Interviewer: Which surface of the target does the binder cover?

Designer: Mostly a stretch of strands, mixing hydrophobic side chains with glutamates, on a winged helix-turn-helix domain-containing protein from Betaproteobacteria. All structures and binding outcomes here are computed, not measured.

Interviewer: The target sequence is: MQTIYTDTSNAAQRARLLDRLRTGPVSTFEARKNLEIMHPAGRIKELKDQGHKIEKLWVQEETETGVLHRIALYVLTGGEA

The starting antibody Fv is: VH: QVQLQESGPGLVKPSETLSLTCAVSGYSISSGSGWGWIRQPPGKGLEWIGSISSSGLTVYNPSLKSRVTISVDTSKNQFSLKLSSVTAADTAVYYCAGPGDSGQSIDNWGQGTLVTVSS VL: QSVLTQPPSVSAAPGQKVTISCSGSSSNVGRFGVSWYQQLPGTAPKRLIYDNNKRASGIPDRFSGSKSGTSATLGITGLQTGDEADYYCGTLDSNVRYVFGGGTKLEIK

Folding the sequences together gives this model.
Amino acid sequence: MQTIYTDTSNAAQRARLLDRLRTGPVSTFEARKNLEIMHPAGRIKELKDQGHKIEKLWVQEETETGVLHRIALYVLTGGEA
Amino acid sequence: QVQLQESGPGLVKPSETLSLTCAVSGYSISSGSGWGWIRQPPGKGLEWIGSISSSGLTVYNPSLKSRVTISVDTSKNQFSLKLSSVTAADTAVYYCAGPGDSGQSIDNWGQGTLVTVSS
Amino acid sequence: QSVLTQPPSVSAAPGQKVTISCSGSSSNVGRFGVSWYQQLPGTAPKRLIYDNNKRASGIPDRFSGSKSGTSATLGITGLQTGDEADYYCGTLDSNVRYVFGGGTKLEIK
Repeated sequence: MQTIYTDTSNAAQRARLLDRLRTGPVSTFEARKNLEIMHPAGRIKELKDQGHKIEKLWVQEETETGVLHRIALYVLTGGEA
Repeated sequence: QVQLQESGPGLVKPSETLSLTCAVSGYSISSGSGWGWIRQPPGKGLEWIGSISSSGLTVYNPSLKSRVTISVDTSKNQFSLKLSSVTAADTAVYYCAGPGDSGQSIDNWGQGTLVTVSS
Repeated sequence: QSVLTQPPSVSAAPGQKVTISCSGSSSNVGRFGVSWYQQLPGTAPKRLIYDNNKRASGIPDRFSGSKSGTSATLGITGLQTGDEADYYCGTLDSNVRYVFGGGTKLEIK
């Protein structure tokens, strides 16, 4: 199941997203479902403005309904080392 | 209508660096989502070596122990492979490849070039 | 790190049909679009199917693809001697690495 997040501020969302990116690529779908971030692209832009190096790839990913969708996948490149 | 053509030496000595170039025609390399290299040892299956995205993100097969470098030259519409410290186990047909509509498939394959590692 | 599993070989007579399976995991076949490639003897592979079930341009409709869970299937009907080849499945994994199946040799009796 998923963790329930009580702090809904953009700063808290950015912290969760960055921590997750350090463990591997994260898709928009995962960010919404697992991190409770409704607008991941906005949080990604803010993280990039803060100097984090994050790349976006487009992938075909199955959602919970089993349908393949074109989804953004984010990869932290400068922070992994 | 995308065409990919490998070029480079067909014979490489052990411990040296294998170096190949893929020329892309009929398509701007900067328009594609990713470009890659695949190899196939004689009589064996396909092995993905690595890919590079249009923004320069590289992803490599971990089994090649960081001996791989893939790069792009957008002004020449080419991308390249360097594989360092080769042994006989690196003898294979090498294919360059370009992505499809989804970026998750290998739409276009070069003809392949045999590289033999031998003294 | 997941290895896609294909049968090493399948055989059938001309005119018949065959299916080739590709078994993966939730981090690859169960998550991303699966593609199928045909490699005729002595030639480079070419793409047959992408996004699980879409035919590449110029591929006849006797080639089909499907996926259920973590298993994908290539179907070939109306088999012709020219279909004798090696067939590979491939997809992304969760680490943005591309993975292939081990390949299936199709023999036409």

Numbering runs sequentially along each chain, and binder residues are marked heavy or light. Heavy S55 hydrogen-bonds to target E55, and light G33 pairs backbones with target Q60. Do heavy S55R and light G33F improve recognition?

Designer: No, predicted recognition worsens greatly, and no reliable pose emerges. Bulk at light 33 may disrupt the backbone pairing, though either substitution could be responsible.

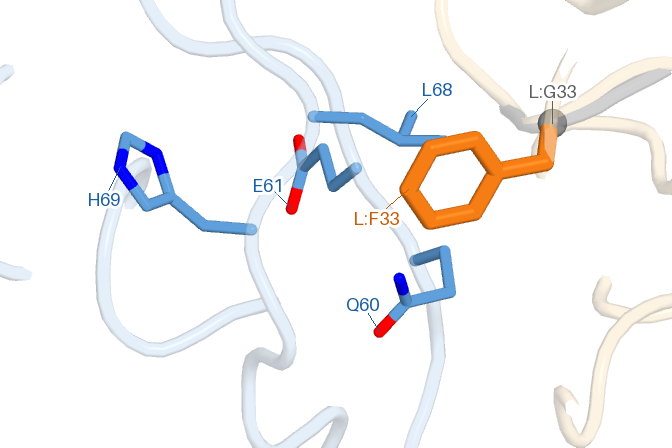
Light G33F near target Q60, E61 and L68, with the old residue gray, the new orange and the target blue. In every panel, a dashed line is a polar contact in that particular model; the text counts only contacts that most of the models share.

Interviewer: Heavy Q104 lies against target V59 and Q60, hydrogen-bonding to the latter's backbone. Light V96 rests on target P25 and L57. What is the expected effect of heavy Q104K with light V96L?

Designer: They are expected to diminish binding sharply. The binder's placement becomes uncertain, so contacts cannot say why.

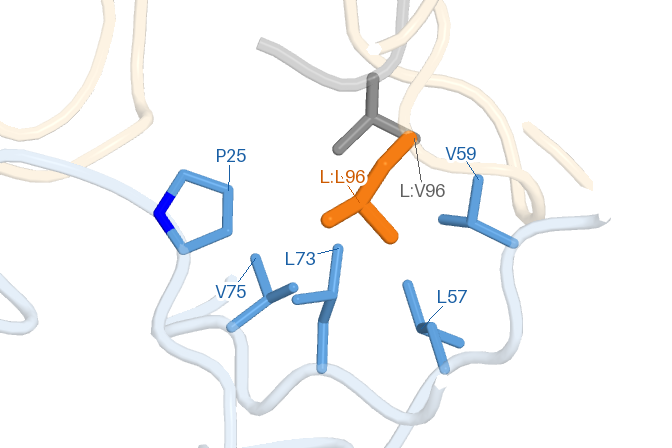
Light V96L near target P25, L57 and L73.

Interviewer: Light F32 sits against target V59 and E61. Does light F32N improve binding, or is it a liability?

Designer: It's a severe predicted liability, leaving no dependable pose. Small, polar asparagine probably cannot cover the target valine as the ring does.

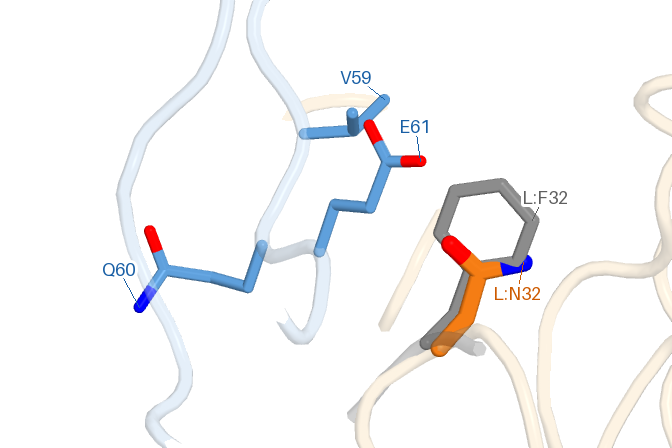
Light F32N near target V59, Q60 and E61.

Interviewer: Light S94 only grazes target P25. What happens if light S94R joins light F32L and G33R, at the positions facing target V59 through E61?

Designer: Modelled binding decreases steeply, with no settled arrangement. Losing the ring or crowding the glycine's place could each explain it.

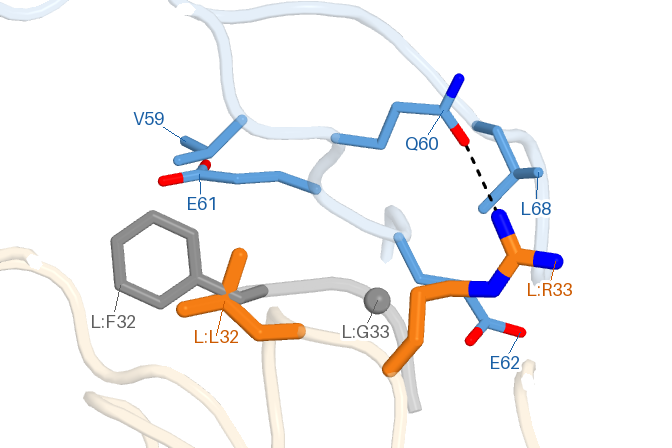
Light F32L and G33R near target V59 through E62.

Interviewer: Heavy L57 contacts target L57 and V75, while light S94 and N95 brush target P25. Is heavy L57Q with light S94D and N95D an improvement over the baseline?

Designer: No, a large predicted step backward, without a trustworthy pose. Glutamine may suit the hydrophobic patch poorly, and the acidic surface may repel added aspartates.

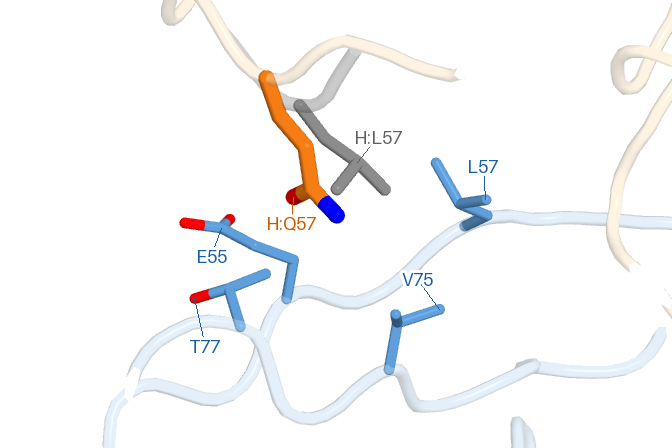
Heavy L57Q near target L57 and V75.

Interviewer: Heavy S102, in CDR-H3, leans on target Q60, and light G30 skims target E62. With heavy S102E and light G30P, is binding tightened or loosened?

Designer: Much loosened, by the look of the prediction. Heavy E102 only brushes target L57 and W58, light P30 still skims target E62, and light L92 loses its packing against target V59. The added charge or proline's rigidity may unsettle the fit.

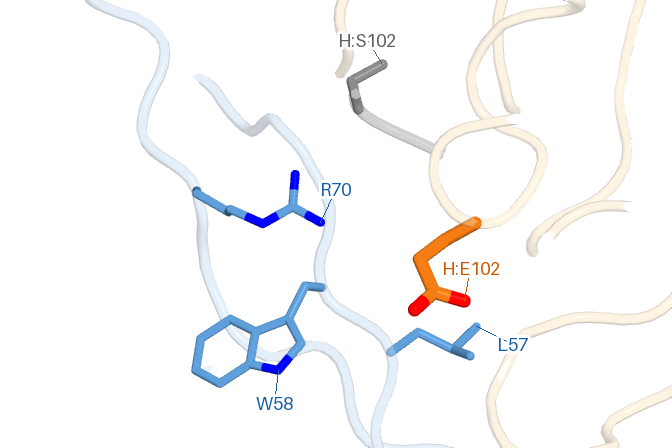
Heavy S102E near target L57, W58 and R70.

Interviewer: Take heavy L57V, over target L57 and V75, with light G30L, beside target E62, and light F32G, over target V59 and E61. Does recognition improve?

Designer: No, computed recognition is far worse, and no clear pose remains. Shrinking two hydrophobic side chains likely removes too much packing.

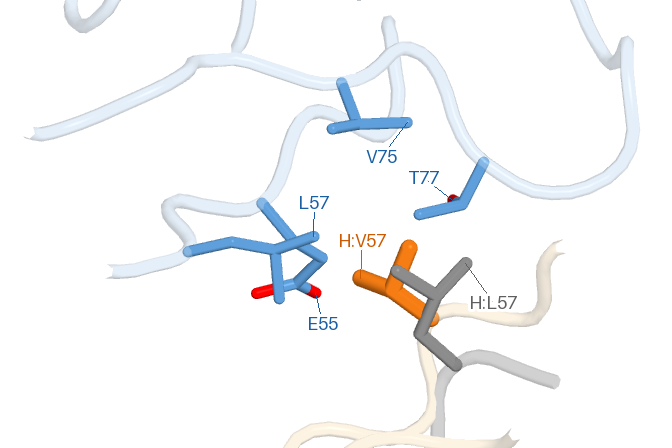
Heavy L57V near target L57 and V75.

Interviewer: Heavy Q104 and light F32 both meet target V59, and light N95 grazes target P25. What should I expect from heavy Q104Y with light F32H and N95G?

Designer: Expect greatly diminished binding. With no convincing pose the cause is unclear, but histidine's more polar ring may be a poor stand-in for phenylalanine.

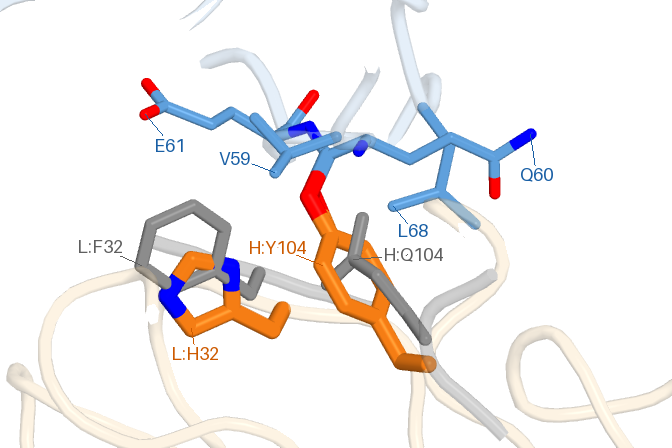
Heavy Q104Y and light F32H near target V59, Q60 and E61.

Interviewer: Light G33W alone replaces the glycine bonded to target Q60's backbone. Is it a help or a liability?

Designer: A major predicted liability, with the binder's position unresolved. Every large replacement tried here accompanies a loss, suggesting that the paired backbones leave little room.

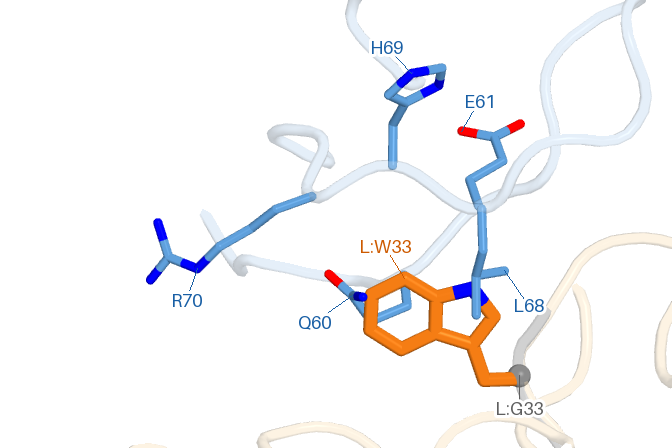
Light G33W near target Q60, E61 and L68.

Interviewer: Light N52 has glancing contact with target E62 and L68, as light N95 has with target P25. What happens with light N52S and N95E?

Designer: Predicted binding decreases markedly. Light S52 grazes only target L68, and light E95 makes no lasting contact. Such small changes don't explain so large a drop.

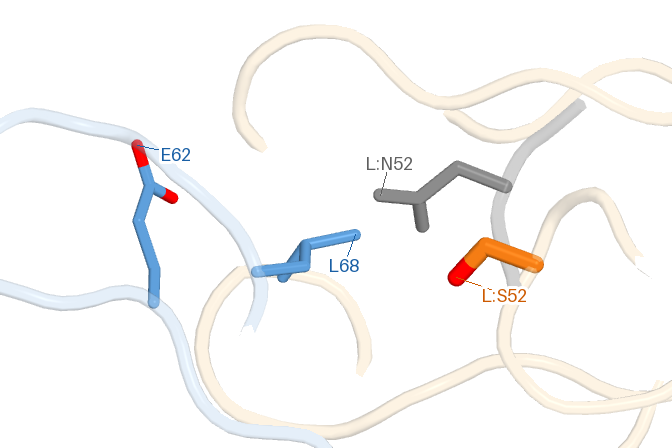
Light N52S near target E62 and L68.

Interviewer: Heavy L57F changes the CDR-H2 leucine resting on target L57 and V75. Is it an improvement over the baseline?

Designer: Yes, a predicted improvement, and it becomes the baseline. Phenylalanine keeps both contacts and reaches target E55 and T77. Its broad ring probably covers the strands more fully than leucine, glutamine or valine could.

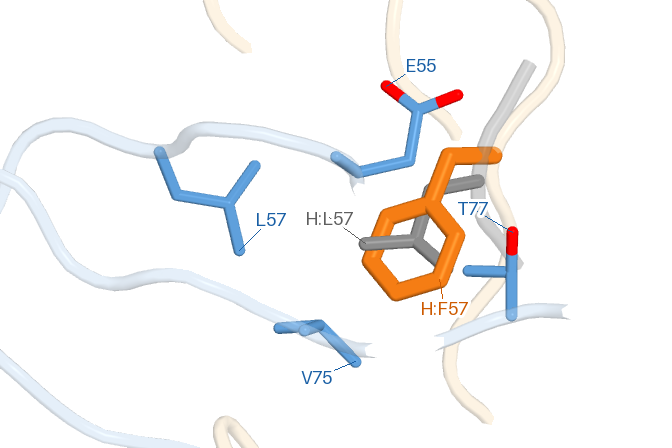
Heavy L57F near target E55, L57, V75 and T77.

Interviewer: Heavy Q104 meets target V59 and Q60, light N95 brushes target P25, and light V96 sits on target P25 and L57. Does heavy Q104N with light N95Y and V96A tighten or loosen binding?

Designer: It tightens in the model, and all three carry forward. Heavy N104 gives up target V59 but keeps the packing and hydrogen bond at target Q60. Light Y95 skims target T23 and P25, and light A96 skims target P25, L57 and L73. These contacts don't explain the gain, and no substitution can take sole credit.

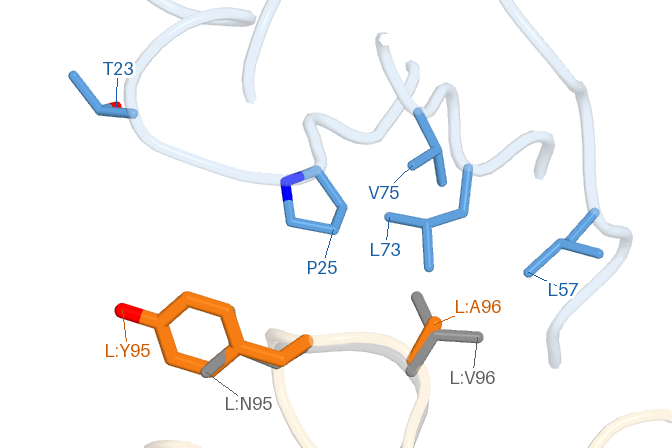
Light V96A and N95Y near target T23, P25, L57 and L73.

Interviewer: Light D51 hydrogen-bonds to target Q60 and lies against it and target L68. Light G30 grazes target E62. Do light G30D and D51L improve recognition?

Designer: No, modelled recognition worsens greatly. Light L51 keeps only the packing against target Q60, and light D30 has no stable contact. The binder shifts: heavy S102 presses on target Q60, while light R31 loses its links to target E61 and E62, bonds to target P25's backbone and approaches the like-charged target R20. The lost hydrogen bond or repulsion of the new aspartate might drive this.

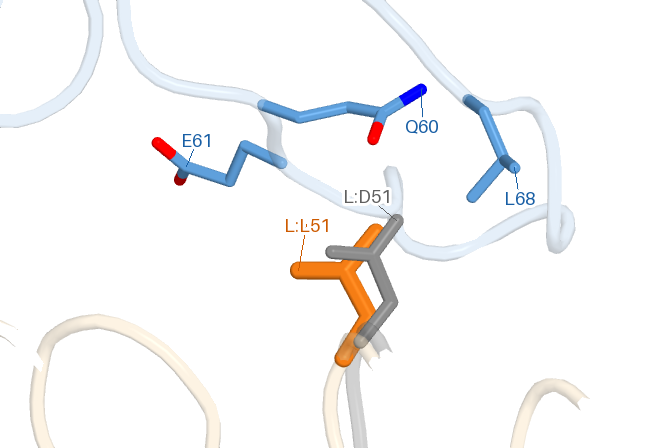
Light D51L near target Q60, E61 and L68.

Interviewer: In this baseline, heavy S102 just brushes target Q60, as light G30 does target E62. What is the expected effect of heavy S102D with light G30P?

Designer: Much weaker binding is expected. Heavy D102 grazes target W58 through Q60 and light P30 stays beside target E62, but light G33 loses its backbone bond to target Q60. Proline may distort CDR-L1, though both rounds containing it also put an acid at heavy 102.

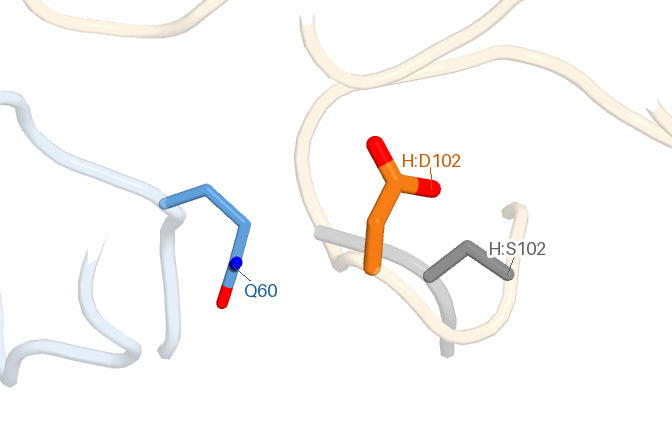
Heavy S102D near target Q60.

Interviewer: Heavy P99 has no persistent target contact, and heavy S102 skims target Q60. Do heavy P99I and S102T improve binding, or are they a liability?

Designer: They improve predicted binding, and both stay. Heavy T102 fits against target W58, V59, Q60 and R70, although light D51 loses its hydrogen bond to target Q60. Threonine's extra methyl plausibly fills space, while heavy I99, still without steady contact, may help by reshaping the loop.

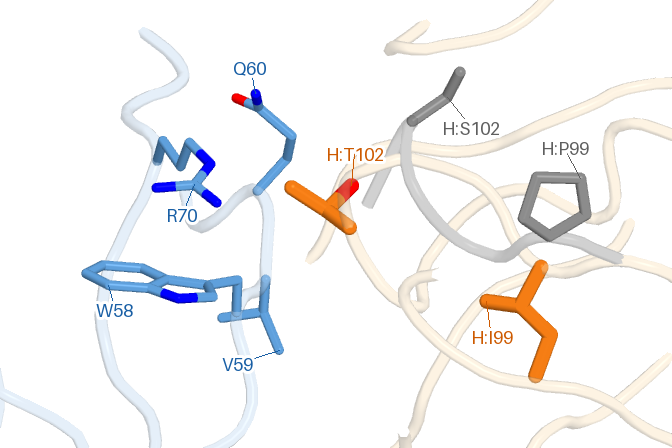
Heavy S102T and P99I, with target W58, V59, Q60 and R70.

Interviewer: Which design is best overall?

Designer: The one combining heavy L57F, P99I, S102T and Q104N with light N95Y and V96A. It is predicted to be far better than the start, with a confidently modelled interface. Its sequence is: VH: QVQLQESGPGLVKPSETLSLTCAVSGYSISSGSGWGWIRQPPGKGLEWIGSISSSGFTVYNPSLKSRVTISVDTSKNQFSLKLSSVTAADTAVYYCAGIGDTGNSIDNWGQGTLVTVSS VL: QSVLTQPPSVSAAPGQKVTISCSGSSSNVGRFGVSWYQQLPGTAPKRLIYDNNKRASGIPDRFSGSKSGTSATLGITGLQTGDEADYYCGTLDSYARYVFGGGTKLEIK

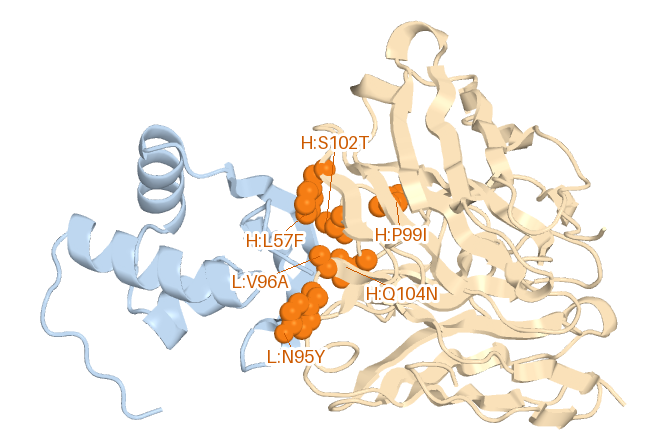
The final complex, with the target pale blue, the binder pale orange and the substituted side chains as orange spheres.

Interviewer: What does this target want from a binder?

Designer: The predictions favor backbone pairing along its strand: heavy G103 with target W58, light G33 with target Q60, and light R31 with target E62. Light R31 also forms salt bridges with target E30 and E61, as light K67 does with target E62, though neither is varied here.

They favor phenylalanine at light 32, over target V59, and at heavy 57, over target L57 and V75. Compact, neutral polar residues seem to suit heavy 102 and 104, and light Y95 and A96 fit near target P25, but that evidence comes from combined substitutions.

They argue against bulk at light 33 and against giving up light F32. More tentatively, avoid replacing light G30, D51 or N52, and avoid adding acids against this glutamate-rich surface.